# Designing a nanobody for an acidic helical patch

The target is a DUF4189 domain-containing protein from the bacterium Hydrogenophaga, and the sequence shown may be one domain of it. The binder is a nanobody, a single antibody domain that makes most of its contacts through three loops: CDR1, CDR2 and CDR3. No binding was measured for anything described here; the structures and the outcomes alike are computed predictions.

Target: MLINWKWVSALSVASALAACGGGGDTTARGAIAVNMSNGYGAIVVNYTSQPEANSDVVDKCADDSGAGCAVILEFSGNGTCGSAAWAAGNGVWGVGSAGSKEVADSRALSQCIAKGGVSCEIPGWLETQCN

Starting nanobody: QVQLVESGGGLVQAGGSLRLSCAASGFTFNDANIRWYRQAPGKEREWVAAIRREEPIEYYADSVKGRFTISRDNAKNTVYLQMNSLKPEDTAVYYCNVRLRRSSDLREDYWGQGTQVTVSA

Here is the predicted structure of the unmutated complex.
């Protein structure tokens, strides 16, 4: 049941729900993948299948970073936004999802800080996106 | 130039098996995730499965999970879709796909010609 750091779950409740691929016929799906070694990441939105979103976001992440990308957030629902915050100082990622970019960003930053991240910020190259 | 050539389709009775192949050329195969899609008459093309470029991690649509197995042979630049326990609702043209980055903001899909799979009751 692991996402290629296998059993390493995303730190949010949304990640725990991510084990289920596919869903309602019209439910929009998104995902965020990151490389823990170099701080690159990618986000995808508006897929109709969670496994498809997961496979594509890892592919997109790997285009910039090479090997080592893994999904850290799955999010679903029309209008649901996903966000990731990065602490370059000590290599920590936080994630969050919500019905607005502002709340998703706030949740991602809070989780990054709660995990001990040093200088958490939303990377400019990983803009928050919504289904 | 990117080429994907599917083969192995055919007519099979329900409960039977087929193995599809996708021979790839014109890009660095080991750096690409390869995907299978299918399109039944009168329906939109739907995603079926994908196989990751590093470590063979496989992804499946719920409708095929447990019945289909995707695999890759990097020495032959080929991806396979083993389809077991076939049902009439699996009847479709099956397409192989790769999505390649062409610029920092552009990723493009490349498709094969497709191979017909027909599952009779």

Residues are numbered sequentially along each chain, not by an antibody scheme.

The site lies mostly on helices of the target, from Pro51 to Asp64, with Tyr47 on a strand and Ser49, Gly66 and Ala67 in loops. It is rich in acid: Glu52, Asp56, Asp59, Asp63 and Asp64 all sit there. Between and beside them are small or nonpolar residues such as Ser55, Val58, Ala62 and Ala67.

In its modelled pose, the starting nanobody met the acids with arginines. Arg35 in CDR1 and Arg99, Arg101 and Arg107 in CDR3 all formed salt bridges with target aspartates. The binder's Trp47 lay against Pro51 and Glu52, and its Tyr59 against Asn54 and Ser55. Each mutant below was compared with the current lead, the best design up to that point.

## CDR1 over Ser55 and Asp59

The first mutant carried serine in place of Asn33. In the starting design, the Asn33 side chain hydrogen-bonded to the backbone of the target's Ser55 and rested against Asp59. As long as serine was included, the binder was predicted to outbind the starting design by a wide margin, so this mutant became the current lead. In the shifted pose, Ser33 hydrogen-bonded to Asp59. The binder's Arg52 gained a salt bridge with that same aspartate, while Arg107 lost its own. Serine is smaller than asparagine, which may have let this part of the binder settle differently around Asp59.

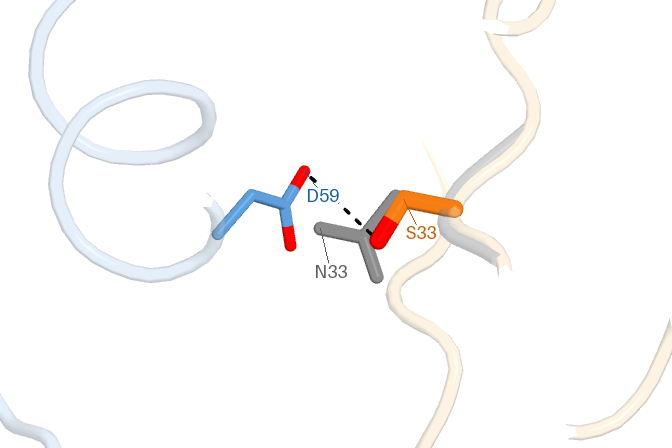
Serine in place of the binder's Asn33, shown with the target's Asp59; the old side chain is gray, the new one orange and the target residue blue. Only one of the repeated predictions is pictured each time, with dashes for its possible hydrogen bonds; a bond that most other predictions lack is treated as absent in the text.

## The far end of CDR3

The next mutant had glutamate in place of Asp109. This CDR3 aspartate made only marginal contact with the target's Val8. The outcome of glutamate for engagement of the target was a predicted loss, and Asp109 stayed. Glu109 made no lasting contact of its own, and in the shifted pose the binder's Arg107 no longer lay against Lys60. Glutamate keeps the negative charge but is longer, so the extra length may have disturbed the loop.

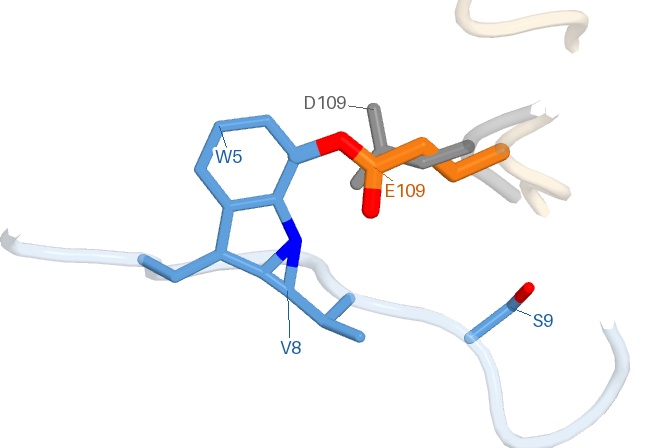
Glutamate in place of the binder's Asp109, with the target's Trp5, Val8 and Ser9.

Another mutant put histidine in place of Asp109, at the same lightly used spot near Val8. If the binder were given this histidine, it would be expected to bind the target much worse, so the lead was unchanged. The modelling gave no pose reliable enough to read contacts from. Histidine is bulkier and lacks aspartate's full negative charge, either of which might have upset the loop.

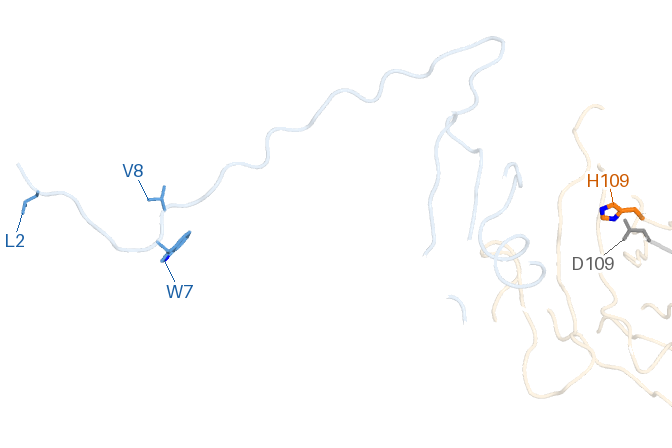
Histidine in place of the binder's Asp109, with the target's Leu2, Trp7 and Val8.

A further mutant had threonine in place of Asp109. With threonine, this binder was predicted to grip the target far worse, and the aspartate was kept again. Here too, no dependable pose emerged. The faint touch on Val8 cannot explain so large a loss; perhaps the charged aspartate helps hold CDR3 in shape, a role that threonine, being neutral, could not fill.

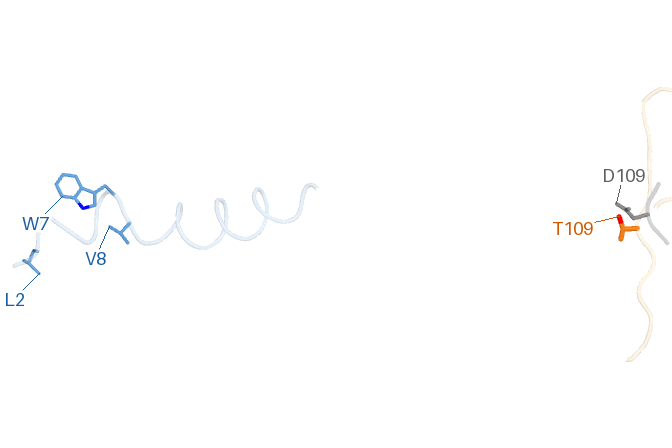
Threonine in place of the binder's Asp109, with the target's Leu2, Trp7 and Val8.

## CDR2 across Ser55 and Val58

Attention moved to CDR2, with arginine in place of Tyr59. The tyrosine lay against the target's Asn54 and Ser55. As long as arginine was included, the binder was predicted to fall far behind the current lead, which therefore kept Tyr59. The mutant's placement on the target was too uncertain to interpret. Arginine brings positive charge, but not tyrosine's pairing of an aromatic ring with a hydroxyl, and that pairing may be what this spot uses.

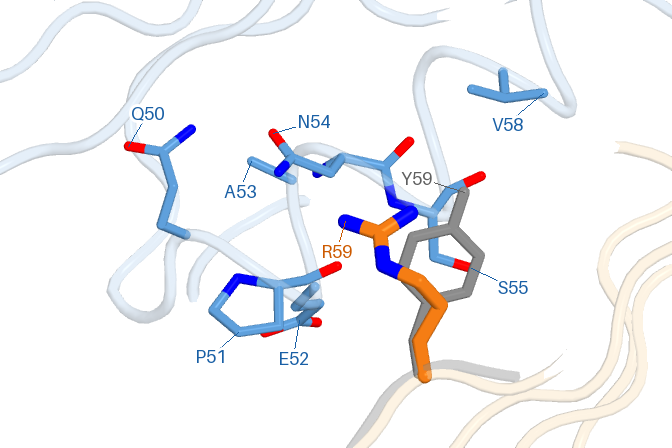
Arginine in place of the binder's Tyr59, with the target's Asn54, Ser55 and neighboring residues.

The next mutation was histidine in place of Arg52. In the current lead, Arg52 lay against Val58 and Asp59 and formed a salt bridge with Asp59. The outcome of histidine for engagement of the target was a predicted improvement, and this mutant became the current lead, now carrying Ser33 and His52. The pose shifted, and His52 hydrogen-bonded to both the side chain and the backbone of Ser55 while covering Ser55, Val58 and Asp59. Nearby, Arg53 gained salt bridges with Asp59 and Asp63, and Arg107 regained one with Asp59. A plausible reading is that the shorter histidine suited Ser55 and left Asp59 free for other arginines.

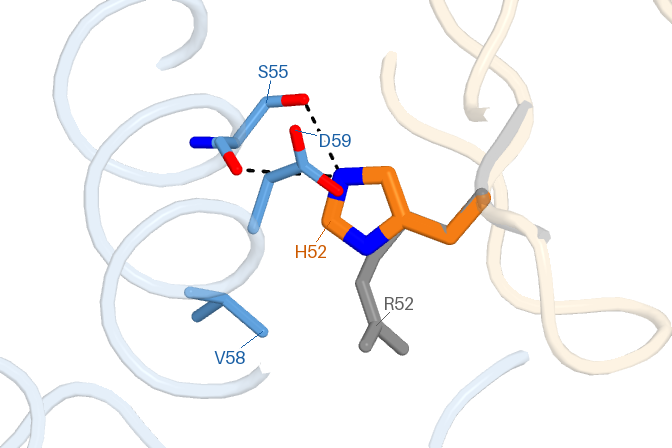
Histidine in place of the binder's Arg52, with the target's Ser55, Val58 and Asp59.

## The arginines of CDR3 and the floor of CDR2

A CDR3 mutant followed, with alanine in place of Arg107. The arginine formed salt bridges with Asp59 and Asp63 and lay along Lys60. If the binder were given this alanine, it would be expected to bind the target no differently, and the lead stayed as it was. Ala107 made no lasting contact, and the pose shifted. Since other arginines also reach these aspartates, the charge of Arg107 may be largely redundant.

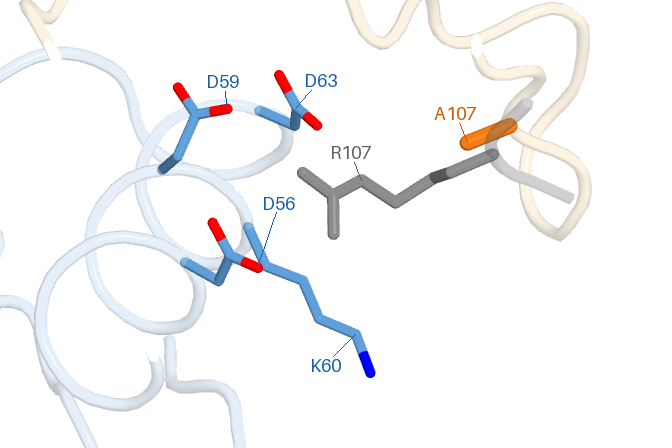
Alanine in place of the binder's Arg107, with the target's Asp56, Asp59, Lys60 and Asp63.

Back in CDR2, leucine was tried in place of Ala50, a small residue that just grazed the target's Ser55. With leucine, this binder was predicted to grip the target far worse, so Ala50 remained. No trustworthy pose was found. Leucine is considerably larger than alanine, and there may simply be no room for it here.

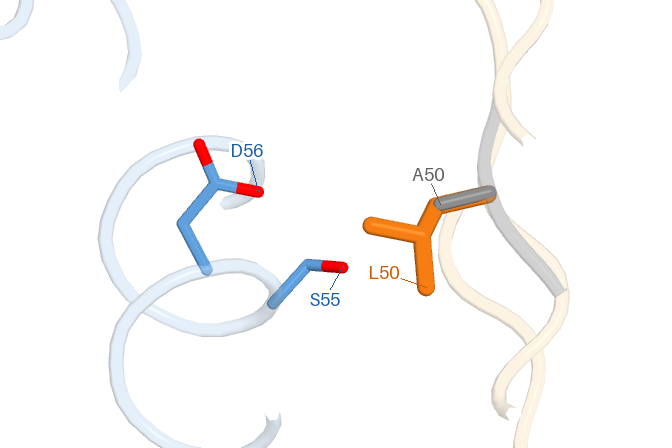
Leucine in place of the binder's Ala50, with the target's Ser55 and Asp56.

The following mutant had glutamine in place of Arg99. This CDR3 arginine hydrogen-bonded to the target's Tyr47 and formed a salt bridge with Asp56. As long as glutamine was included, the binder was predicted to trail the current lead by a wide margin, and Arg99 was retained. The model did not settle on a clear pose. Glutamine is polar but uncharged, so it cannot replace the salt bridge with Asp56, which is the likeliest reason for the loss.

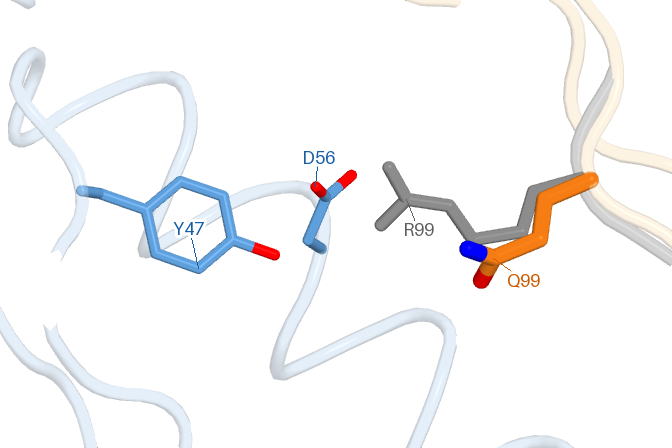
Glutamine in place of the binder's Arg99, with the target's Tyr47 and Asp56.

Phenylalanine was then tried in place of Tyr59, the residue resting on Asn54 and Ser55. The outcome of phenylalanine for engagement of the target was a large predicted loss, and the tyrosine stayed. Again the pose was too doubtful to read. Phenylalanine keeps the ring and drops only the hydroxyl, which suggests that the polar group matters here, although no hydrogen bond from it to the target had been seen.

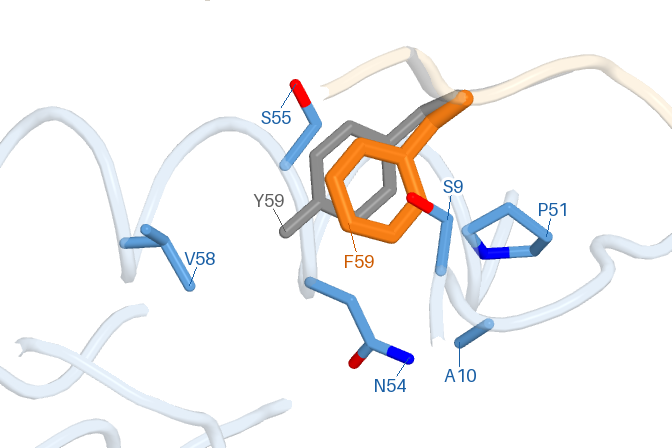
Phenylalanine in place of the binder's Tyr59, with the target's Asn54, Ser55 and surrounding residues.

## The CDR2 tip beside Ala67

The next mutant had aspartate in place of Glu54. In the starting design Glu54 had leaned on the target's Ala67, but in the current lead it held no steady contact. If the binder were given this aspartate, it would be expected to bind the target about equally well, and the lead did not change. Asp54 only brushed Ala67, and in the shifted pose His52 lost its contacts with the Ser55 side chain. Swapping one acid for a shorter one probably offered little new to a nonpolar alanine.

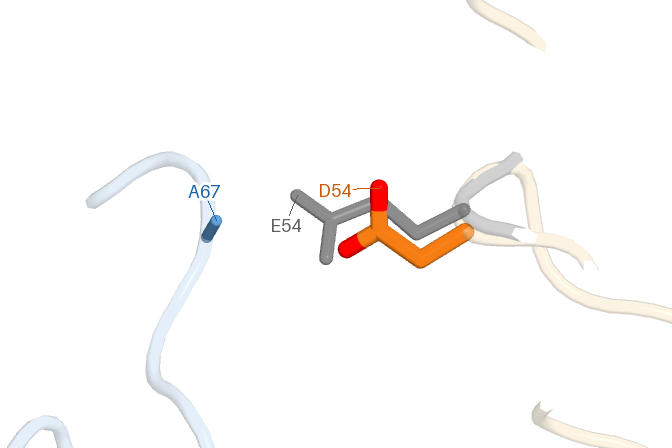
Aspartate in place of the binder's Glu54, with the target's Ala67.

Phenylalanine was also tried in place of Glu54, which still had no steady partner on the target. With phenylalanine, this binder was predicted to grip the target better, and it became the current lead, carrying Ser33, His52 and Phe54. The pose shifted, and Phe54 now covered Ala62, Gly66 and Ala67. A large nonpolar ring suits such a surface better than a charged side chain, which probably accounts for the gain.

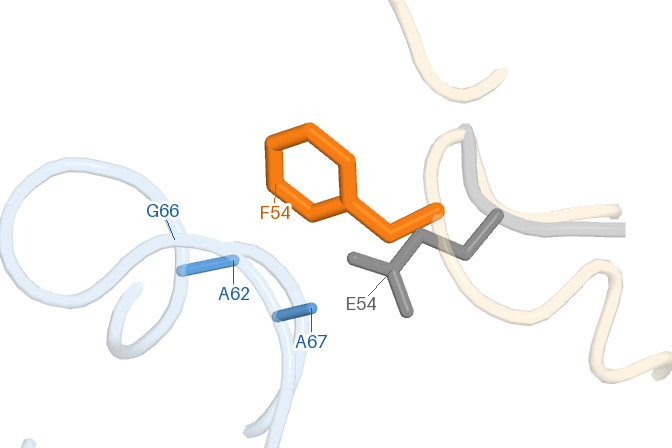
Phenylalanine in place of the binder's Glu54, with the target's Ala62, Gly66 and Ala67.

Another mutant put leucine in place of Phe54, which was resting on those three residues. As long as leucine was included, the binder was predicted to underperform the current lead, so Phe54 was kept. Leu54 still met Gly66 and Ala67 but no longer reached Ala62, and the salt bridge between Arg107 and Asp59 disappeared. Leucine is nonpolar too, but smaller than phenylalanine, and the lost coverage may explain the drop.

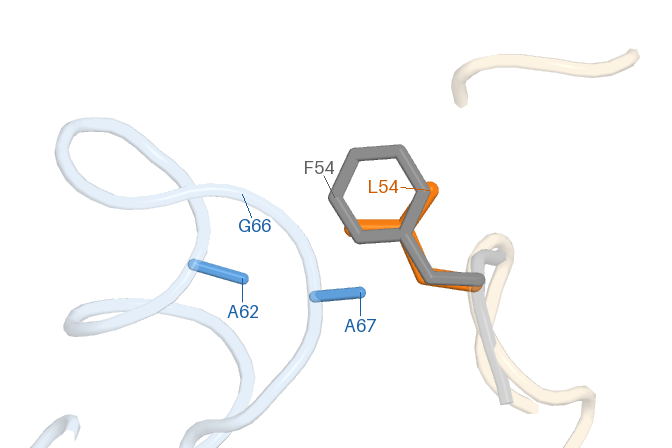
Leucine in place of the binder's Phe54, with the target's Ala62, Gly66 and Ala67.

## CDR1 and CDR2 around the same aspartate

CDR1 was revisited with histidine in place of Ser33, the residue hydrogen-bonded to Asp59. The outcome of histidine for engagement of the target was a predicted loss, and Ser33 stayed in the lead. His33 hydrogen-bonded to Ser55 and lay against Ser55 and Asp59, but His52 lost all its contacts with Ser55. The bulkier side chain may have crowded His52 away from a partner it was already using.

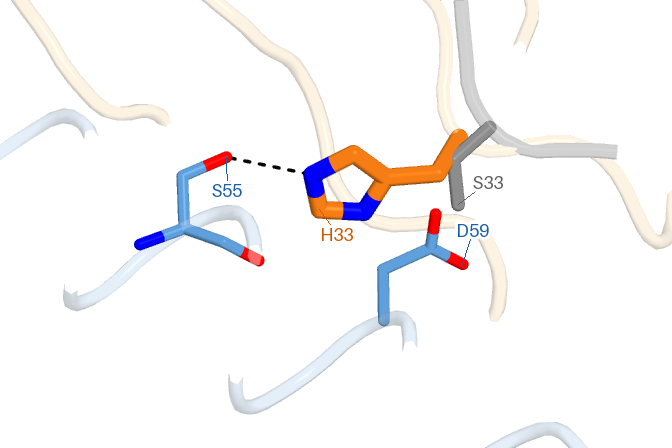
Histidine in place of the binder's Ser33, with the target's Ser55 and Asp59.

Lysine was next tried in place of Tyr59, still in its place against Asn54 and Ser55. If the binder were given this lysine, it would be expected to bind the target much worse, and the lead was unchanged. No firm pose was obtained. Lysine has neither the ring nor the hydroxyl of tyrosine, and its positive charge evidently did not make up for them in the prediction.

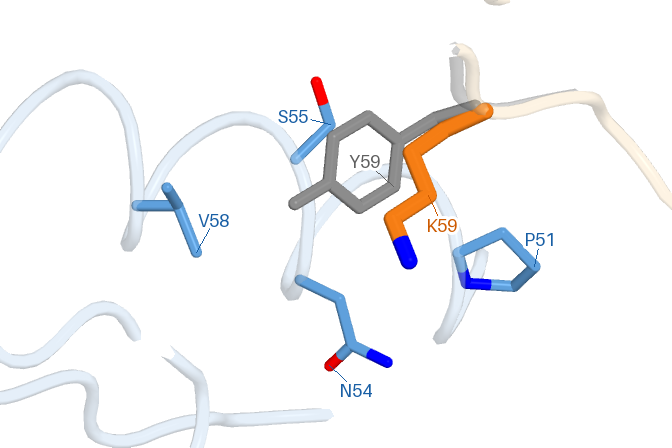
Lysine in place of the binder's Tyr59, with the target's Pro51, Asn54, Ser55 and Val58.

Another CDR1 mutant had tyrosine in place of Arg35, which formed salt bridges with Asp56 and Asp59. With tyrosine, this binder was predicted to grip the target far worse, and Arg35 was kept. In the shifted pose, Tyr35 hydrogen-bonded to Asp59 but had no contact with Asp56. A neutral side chain cannot form the salt bridges that arginine made with the two acids, which probably cost the binder dearly.

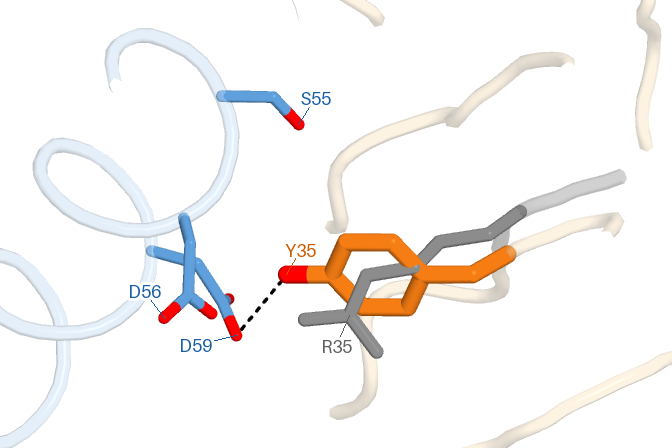
Tyrosine in place of the binder's Arg35, with the target's Ser55, Asp56 and Asp59.

## The design that led at the end

The overall best was the mutant carrying Ser33, His52 and Phe54, predicted to bind far better than the starting nanobody.

Final nanobody: QVQLVESGGGLVQAGGSLRLSCAASGFTFNDASIRWYRQAPGKEREWVAAIHRFEPIEYYADSVKGRFTISRDNAKNTVYLQMNSLKPEDTAVYYCNVRLRRSSDLREDYWGQGTQVTVSA

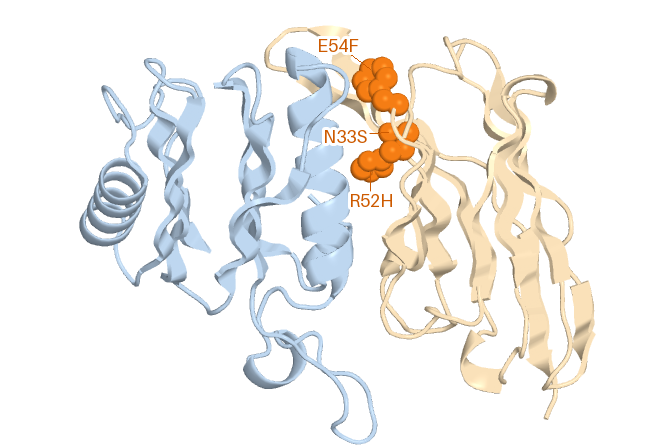
The whole final complex, with the target in pale blue, the binder in pale orange and the side chains that differ from the start as orange spheres.

## What this target wants from a binder

The predictions favor arginine where the binder faces the target's acids. Arg35 and Arg99 looked essential in the one replacement tried at each, and both replacements removed the charge. Arg53 and Arg101 also met acids in the final model, though neither was varied. Not every arginine counted equally: Arg107 could become alanine at little predicted cost.

Around Ser55 and Asp59, the predictions favor a small polar residue at binder position 33, where serine did better than asparagine or histidine, and histidine rather than arginine at position 52. Because the pose moved with both gains, their contacts explain them only in part.

Position 54 favors a large nonpolar side chain against Ala62, Gly66 and Ala67. Phenylalanine did better than leucine there, and the acids gained little from that surface.

Position 59 favors tyrosine. Arginine, lysine and phenylalanine all fell far short, so neither positive charge nor an aromatic ring alone was enough. Adding positive charge just anywhere near an acidic patch is thus worth avoiding.

Finally, the predictions advise against adding bulk at Ala50 and against changing Asp109. Glutamate, histidine and threonine all did worse at position 109, although the aspartate hardly met the target, so its value may lie in the shape of the loop. A residue with few contacts is not always free to change.